# Side-chain replacements at a nanobody interface with a DUF3224 protein

## The starting interface

The starting design is a nanobody (VHH) that sits across the strands and neighbouring loops of its target, a DUF3224 family protein from Gammaproteobacteria. All structures and binding effects are predictions, not measurements, and may be mistaken.

Target: MQLKGRFQITNWQESVITSFEQGAKLSKALVSQSYSGNITGSSEVQYQLNYETTGNACFNGFEFISGKLGDAPCQLTLKHDGTFEKGVAKSQFVIISSATHPELLGVTGLFTSGEAGQASYLMG

Starting nanobody: QLQLVESGGGLVQAGGSLRLSCTASGSVDRMGWFRQGPGKEREFVAVIYGEGSNAYYVDSVKGRFTISRDNAKNTLYLQMNSLKSEDTAVYYCAADITIFGLPTYWGKGTRVTVSS

Predicted complex (target, then binder):
């Protein structure tokens, strides 16, 4: 029915592409994550992020998850559309590709960040 | 390369106050404080960004702790009031904190002990 769990960011490499006035900037990030819950395994994410002068941001990117769903191998590609406001990163995403689970194409989900690089996810 | 040096830790009675400082060796974006209590994992305390206009705190310190920064001095502060024994921890300055709350740079930490 629904897939849920958490992920932990395990590496974050961010580079500024363009600086604007008063701290506004455009960045790219290469991100590694560890998944637990209904999906276990790891993922790699490429984000691009636009930071406002307030420090709030919007971001988008693609994530490739490689792991297991139950006992079966699971590979999913997600397309993220997210915001960072009031100290919380949130994303609405869609599963856009999967060699292992073509029945999940088009399934939408969300994550909400917690503390210290953790986030809770829900799909379906 | 970037260095963060904390100061201001010490022993204080419950209900008391301390002010922590952290000087950065260069200009940084998001800065914040984390802490690690005895036998616990390091946890988020507070973050400040947008040239000091936005600050966020873990719920347990809201109303008691105030984060601020002086960008001209590359210095971050944490004013800690109404201290409780549960606030006992090593406090770490952090910089270039990701939107998921993970810092790129860490200080060495300053110890705060709150006695009852």
């Amino acid at each position: 029915m629904q897939l849920k769990g958490r992920f932990q960011i395990t590496n974050w490499q961010e580079s500024v592409i363009t600086s604007f006035e008063q701290g506004a900037k455009l960045s790219k990030a290469l991100v590694s994550q560890s998944y637990s819950g209904n999906i276990t395994g790891s993922s790699e994410v490429q984000y691009q992020l636009n930071y406002e002068t307030t420090g709030n941001a919007c971001f988008n990117g693609f994530e490739f998850i490689s792991g297991k769903l139950g006992d079966a191998p699971c590979q999913l590609t997600l397309k993220h559309d997210g915001t960072f406001e009031k100290g919380v990163a949130k994303s609405q995403f869609v599963i856009i590709s999967s060699a292992t689970h073509p029945e999940l194409l088009g399934v939408t989900g969300l994550f909400t960040s917690g503390e210290a690089g953790q986030a809770s996810y829900l799909m379906g | 390369q970037l260095q963060l040096v904390e100061s201001g830790g010490g022993l204080v009675q419950a209900g008391g106050s301390l002010r922590l400082s952290c000087t950065a060796s260069g200009s940084v974006d998001r800065m914040g404080w984390f802490r690690q209590g005895p036998g616990k994992e390091r946890e988020f305390v507070a973050v400040i960004y947008g040239e000091g206009s936005n600050a966020y705190y873990v719920d347990s310190v809201k109303g008691r702790f105030t984060i601020s920064r002086d960008n001209a001095k590359n210095t971050l502060y944490l004013q800690m009031n109404s201290l409780k024994s549960e606030d006992t921890a090593v406090y770490y300055c952090a910089a270039d904190i990701t939107i998921f709350g993970l810092p790129t740079y860490w200080g060495k930490g300053t110890r705060v002990t709150v006695s009852s």

Numbering is sequential along each chain, and residues belong to the binder unless labelled as target. Ile99 and Phe100 lie against a largely hydrophobic strand surface, Tyr49, Asn54 and Tyr56 meet the target's loops, and Asp29 forms a salt bridge with target Lys25. Each step modifies, and is compared with, the parent sequence, meaning the best design so far.

## The hydrophobic surface and its border

Step 1 changes tyrosine 49 to aspartate and isoleucine 99 to tyrosine. Tyr49 contacts target Thr54, Gly55 and Phe84 and hydrogen-bonds to the target Gly87 backbone; Ile99 nestles among target Trp12, Leu49, Tyr51, Phe59, Phe84 and Ala89. The pair is predicted to be strongly deleterious. No reliable pose emerges, perhaps because of charge or bulk introduced beside nonpolar residues.

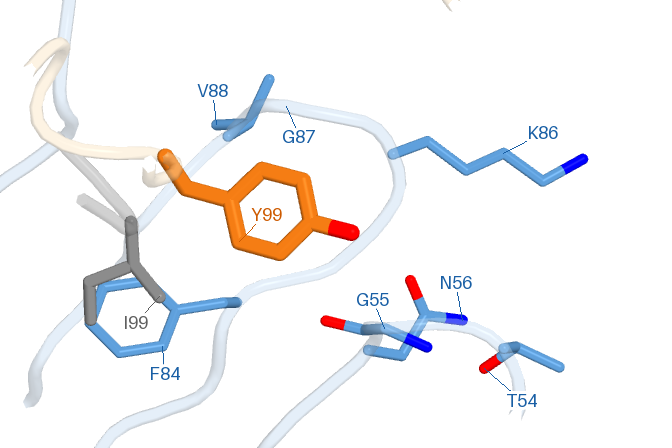
Isoleucine 99 to tyrosine, old side chain gray and new orange, with target residues including Thr54, Phe84 and Lys86 in blue. Only one of the repeated predictions is pictured each time, with dashes for its possible hydrogen bonds; only those that persist from model to model count as bonds in the text.

Step 2 changes asparagine 54 to threonine, replacing a hydrogen-bond partner of the target Thr54 backbone. The predicted effect is neutral. Threonine only grazes that residue and Tyr49 loses its hydrogen bond, suggesting that neither bond is essential.

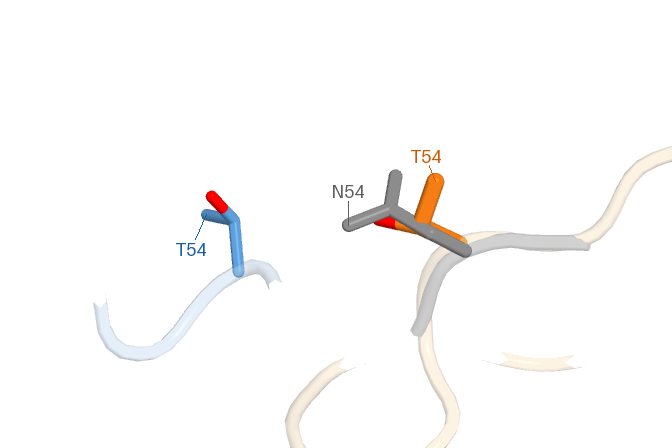
Asparagine 54 to threonine, with target Thr54.

Step 3 converts glutamate 51 to alanine at a marginal contact with target Gln22. The modelled interaction is essentially unchanged. The contact stays faint, so the charge probably contributes little; Tyr49 again loses its hydrogen bond.

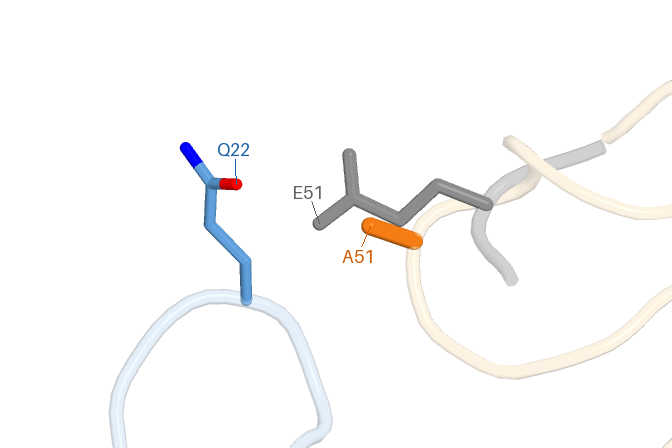
Glutamate 51 to alanine, with target Gln22.

Step 4 changes isoleucine 99 to tryptophan, in the pocket lined by target Trp12, Phe59 and Phe84. The modelled interface deteriorates sharply. The binder cannot be placed reliably, plausibly because the indole ring is too large.

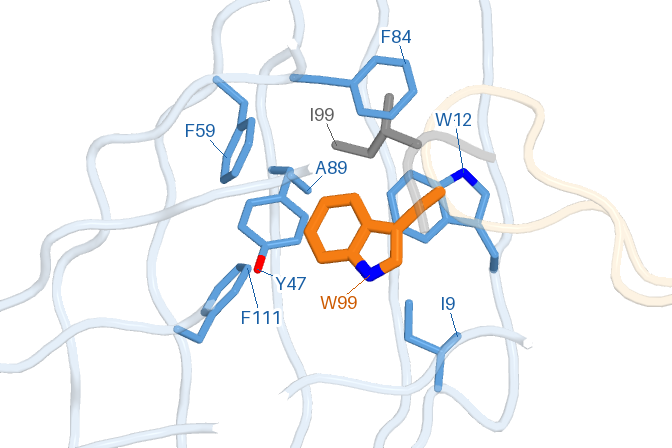
Isoleucine 99 to tryptophan, with target Trp12, Phe59 and Phe84.

Step 5 changes tyrosine 49 to arginine, beside target Phe84, and phenylalanine 100 to arginine. Phe100 contacts target Phe7, Ile9, Trp12, Ala89, Phe111, Ser113, Gly117 and Ala119, with a backbone hydrogen bond to that glycine. The modelled interaction gets much weaker. The pose becomes uncertain; both sites probably accommodate charge poorly, though their effects are not separated.

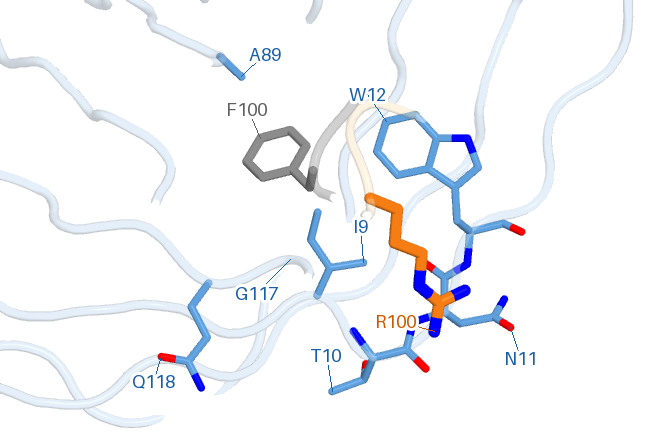
Phenylalanine 100 to arginine, with target Ile9, Trp12 and Gly117.

Step 6 combines tyrosine 49 to asparagine with leucine 102 to glycine, replacing side chains that touch target Phe84 and Ile9, respectively. This is predicted to be highly deleterious. No dependable pose remains, possibly reflecting lost nonpolar surface or a more flexible loop.

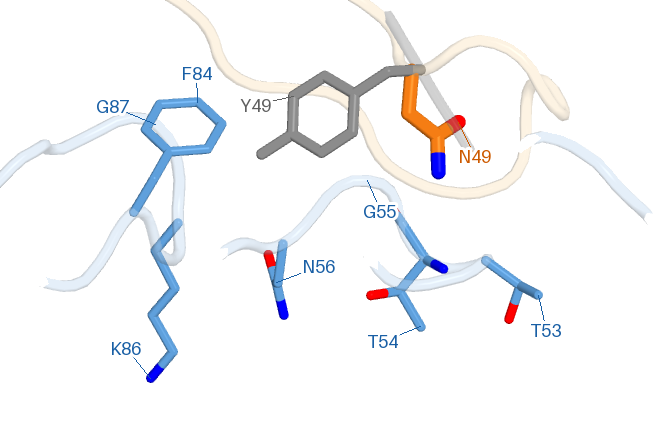
Tyrosine 49 to asparagine, overlaid on the parent pose, with target Thr54, Gly55 and Phe84.

Step 7 changes tyrosine 49 to tryptophan, against target Gly55 and Phe84, and glycine 101 to serine, where the glycine brushes target Ala116. The modelled interface deteriorates greatly. Without a trustworthy pose, crowding or an altered loop shape can only be suspected.

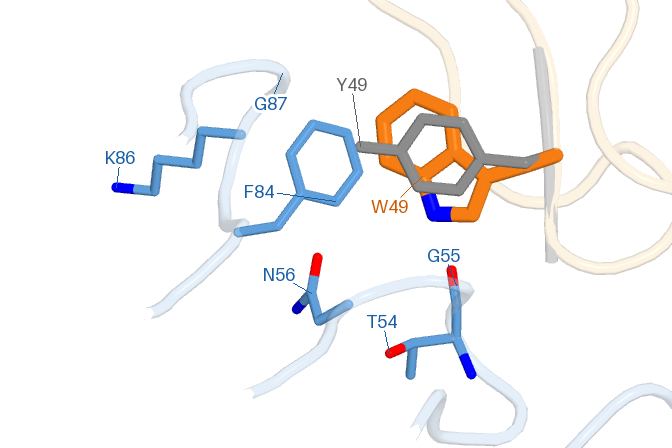
Tyrosine 49 to tryptophan, overlaid on the parent pose, with target Gly55, Phe84 and Gly87.

## Around target Trp12 and Phe84

Step 8 changes threonine 98 to asparagine, at a contact with target Trp12. The replacement is predicted to be beneficial and enters the parent sequence. Asn98 still touches that tryptophan, Asn54 gains packing against target Thr54, and Tyr49 loses its hydrogen bond. These shifts do not clearly explain the gain.

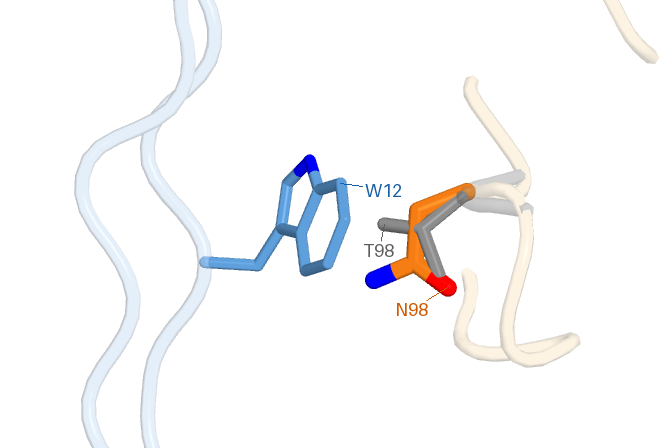
Threonine 98 to asparagine, with target Trp12.

Step 9 changes arginine 30 to tyrosine and asparagine 54 to serine. Arg30 forms a salt bridge with target Glu14, touches target Tyr51 and lies near the like-charged target Lys25; Asn54 engages target Thr54. Together they are predicted to be neutral. Tyr30 contacts target Tyr51 and Gly55, hydrogen-bonding to the latter's backbone, and Ser54 keeps the bond to target Thr54. Gains and losses may cancel.

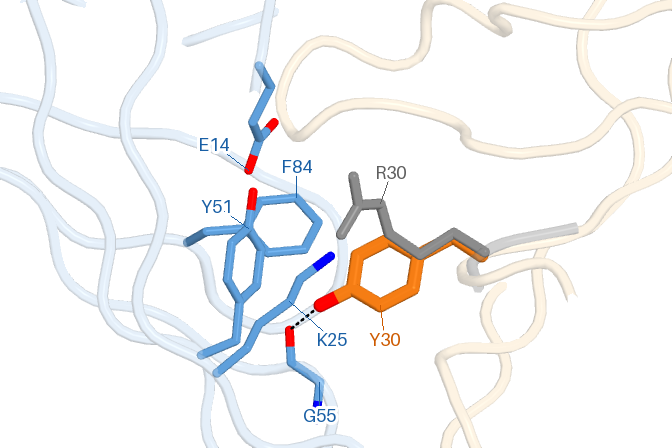
Arginine 30 to tyrosine, with target Glu14, Lys25, Tyr51 and Gly55.

Step 10 converts isoleucine 99 to leucine, in the pocket that includes target Trp12 and Ala89. The modelled interaction gets weaker. Leucine loses those two contacts but keeps the others. Because the side chains are isomers, branching probably matters alongside hydrophobicity.

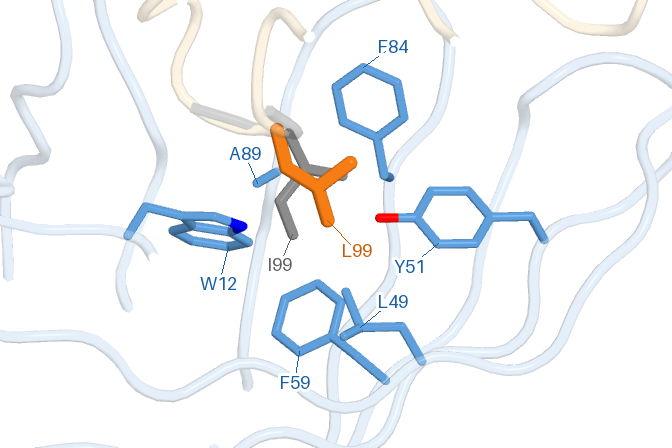
Isoleucine 99 to leucine, with target Trp12, Phe59 and Ala89.

Step 11 changes only tyrosine 49 to tryptophan, where the tyrosine now touches target Gly55 and Phe84. The predicted effect is deleterious. Trp49 contacts target Thr54 and Gly55 and hydrogen-bonds to the former's backbone, but leaves target Phe84, and the Asp29 salt bridge disappears. The larger ring may displace the binder.

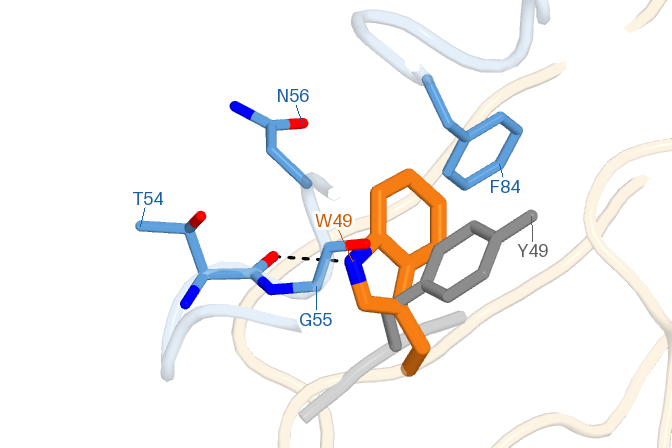
Tyrosine 49 to tryptophan, with target Thr54, Gly55 and Phe84.

Step 12 changes tyrosine 49 to leucine at the same site, and glycine 101 to phenylalanine, where there is no stable contact. The modelled interface improves, and both replacements join the parent sequence. Binder Leu49, Phe101 and Arg30 all meet target Phe84, Phe101 also reaches target Gly87, and Arg30 no longer lies close to target Lys25. Fuller enclosure of target Phe84 is a likely cause, but neither replacement can be credited alone.

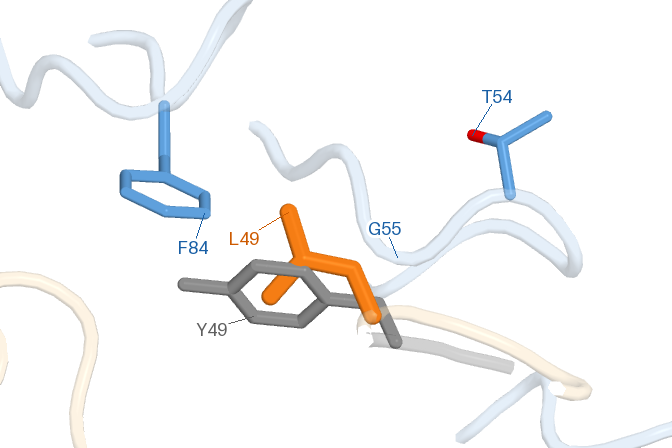
Tyrosine 49 to leucine, with target Thr54, Gly55 and Phe84.

## The loop contacts and adjoining strands

Step 13 changes glutamate 51 to alanine and threonine 104 to lysine. Glu51 now rests against target Gln22 and shares a backbone hydrogen bond with target Thr53, while Thr104 has no lasting contact. The combination is predicted to be neutral. Ala51 preserves both interactions, which apparently need no carboxylate, and Lys104 finds no steady partner.

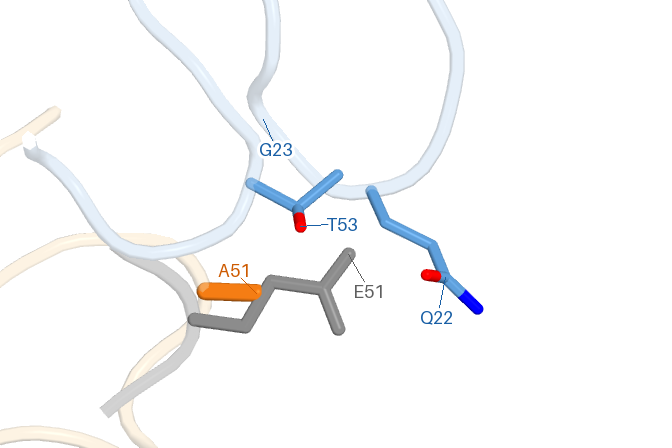
Glutamate 51 to alanine, with target Gln22, Gly23 and Thr53.

Step 14 converts phenylalanine 100 to tyrosine, among target Phe7, Ile9, Trp12 and Phe111. The modelled interface deteriorates. Tyr100 loses target Phe111 and the backbone bond to target Gly117, while Arg30 and Leu102 part from target Phe84 and Ala116, respectively. The hydroxyl probably fits poorly in this nonpolar pocket.

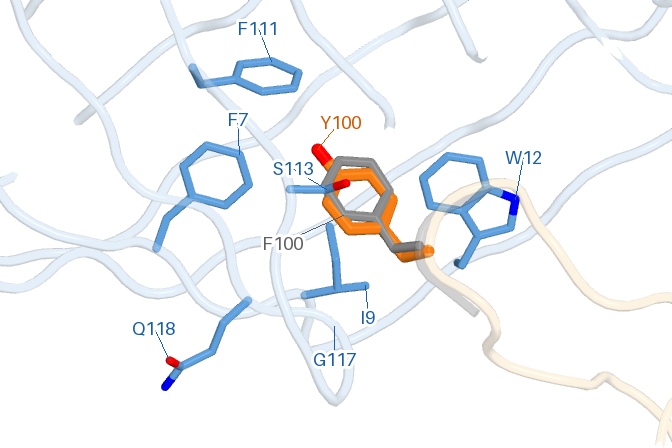
Phenylalanine 100 to tyrosine, with target Phe7, Trp12, Phe111 and Gly117.

Step 15 changes tyrosine 56 to leucine. Tyr56 lies against target Lys86 and Gly87 and hydrogen-bonds to the lysine's backbone. The modelled interaction gets stronger, and Leu56 is carried forward. It only skims those residues, but Gly50 gains a backbone hydrogen bond with target Thr54, suggesting that the smaller side chain lets the neighbouring segment settle better.

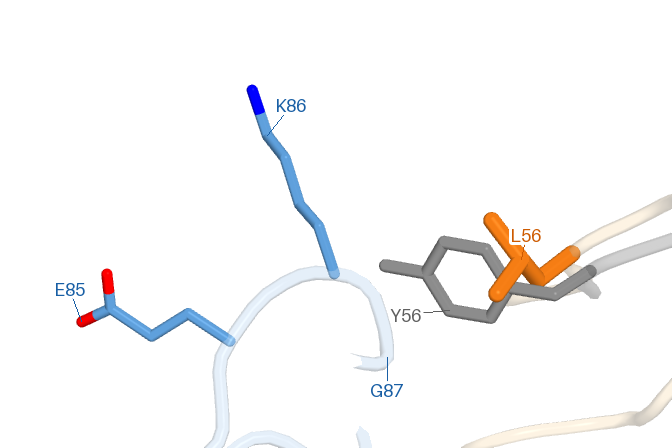
Tyrosine 56 to leucine, with target Glu85, Lys86 and Gly87.

Step 16 applies glutamate 51 to alanine to this parent sequence, at the contact with target Gln22 and Thr53. The modelled interface holds steady. Packing and backbone bonding both persist, again implying that the acidic group is dispensable.

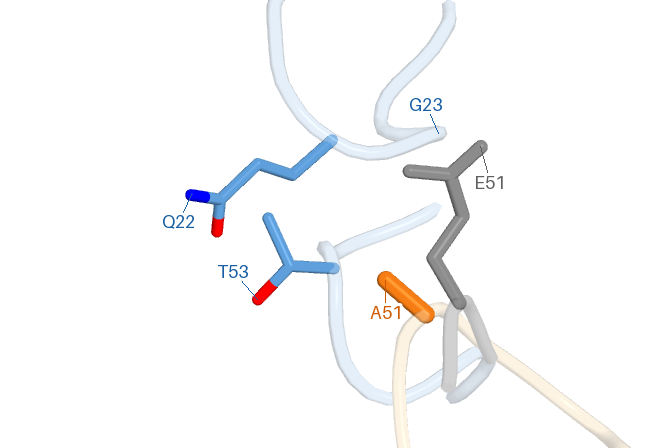
Glutamate 51 to alanine, with target Gln22, Gly23 and Thr53.

Step 17 changes glycine 52 to glutamate and leucine 56 to tyrosine. Gly52 has no persistent contact, and Leu56 lightly touches target Lys86 and Gly87. The pair is predicted to be deleterious. Glu52 finds no stable partner, Tyr56 merely grazes target Lys86, and the Gly50 bond is lost. Step 15 makes tyrosine the likelier cause.

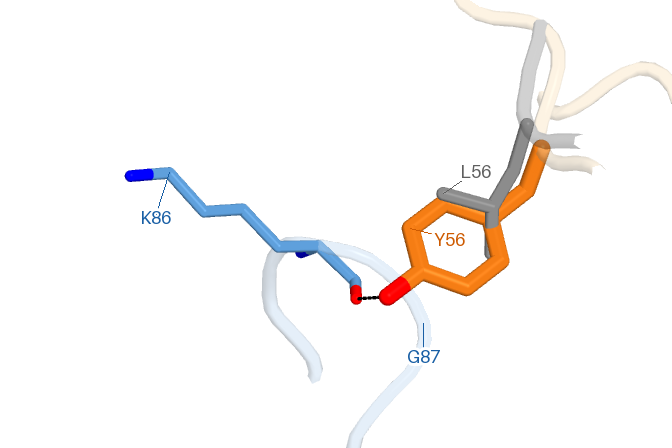
Leucine 56 to tyrosine, with target Lys86 and Gly87.

Step 18 changes asparagine 98 to tryptophan, at the contact with target Trp12. The modelled interaction becomes far weaker. Trp98 instead meets target Glu14, Lys25 and Tyr51, and Arg30 again approaches the like-charged lysine. Binder Leu49 trades target Phe84 for target Gly55, Ile99 loses target Ala89, and the Gly50 bond breaks, suggesting that the bulky ring shifts the whole interface.

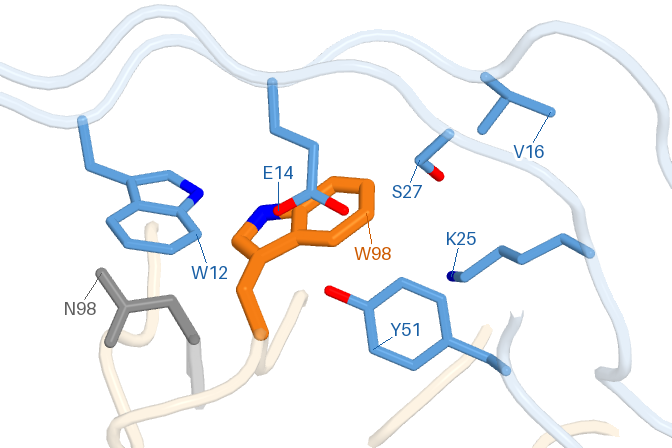
Asparagine 98 to tryptophan, with target Trp12, Glu14, Lys25 and Tyr51.

Step 19 combines glycine 52 to glutamate with asparagine 54 to threonine. Gly52 lacks a steady partner, whereas Asn54 hydrogen-bonds to the target Thr54 backbone. The predicted effect is neutral. Glu52 touches and hydrogen-bonds to target Thr53, perhaps offsetting the bond lost at binder position 54.

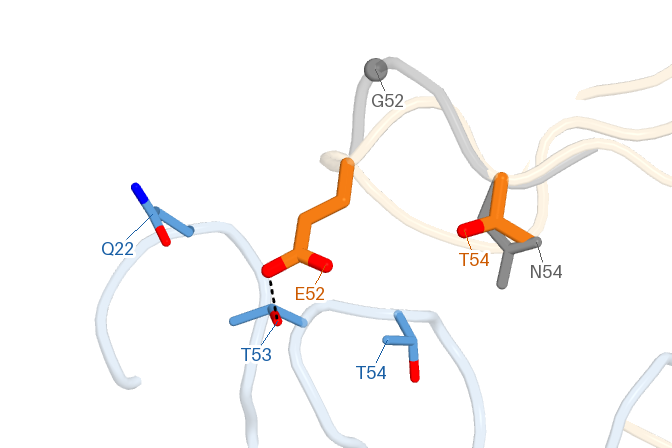
Glycine 52 to glutamate and asparagine 54 to threonine, with the parent binder overlaid on the new pose beside target Gln22, Thr53 and Thr54.

## The whole interface

The best design comes from step 15 and carries tyrosine 49 to leucine, tyrosine 56 to leucine, threonine 98 to asparagine and glycine 101 to phenylalanine. Its interface is modelled with confidence and is predicted to be far better than the starting one.

Final nanobody: QLQLVESGGGLVQAGGSLRLSCTASGSVDRMGWFRQGPGKEREFVAVILGEGSNALYVDSVKGRFTISRDNAKNTLYLQMNSLKSEDTAVYYCAADINIFFLPTYWGKGTRVTVSS

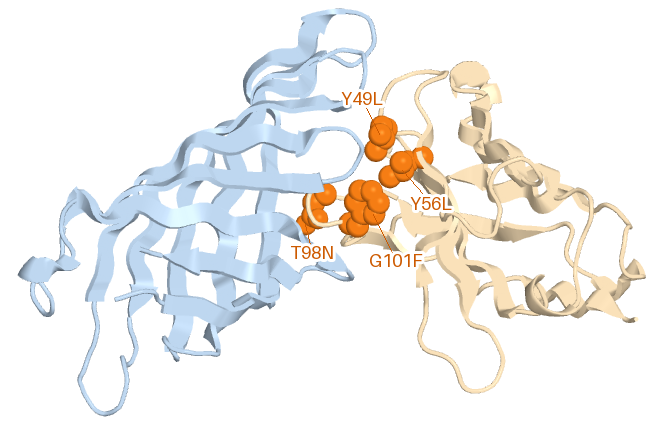
The final complex, with the target pale blue, the binder pale orange and side chains that differ from the start as orange spheres.

The predictions favor a closely fitted hydrophobic centre: isoleucine at binder position 99 and phenylalanine at 100, both touching target Trp12, with Leu49 and Phe101 together against target Phe84. They prefer asparagine to threonine at 98, and leucine to tyrosine at 56. Around this centre, the best model retains the Asp29 salt bridge and hydrogen bonds to the target's loop backbones, while positions 30, 51 and 54 tolerate the replacements tried.

The predictions disfavor tryptophan at 49, 98 or 99, and even the close substitutes leucine at 99 and tyrosine at 100. Charged or small polar residues at 49 and arginine at 100 also look unfavorable, although they appear only in paired replacements.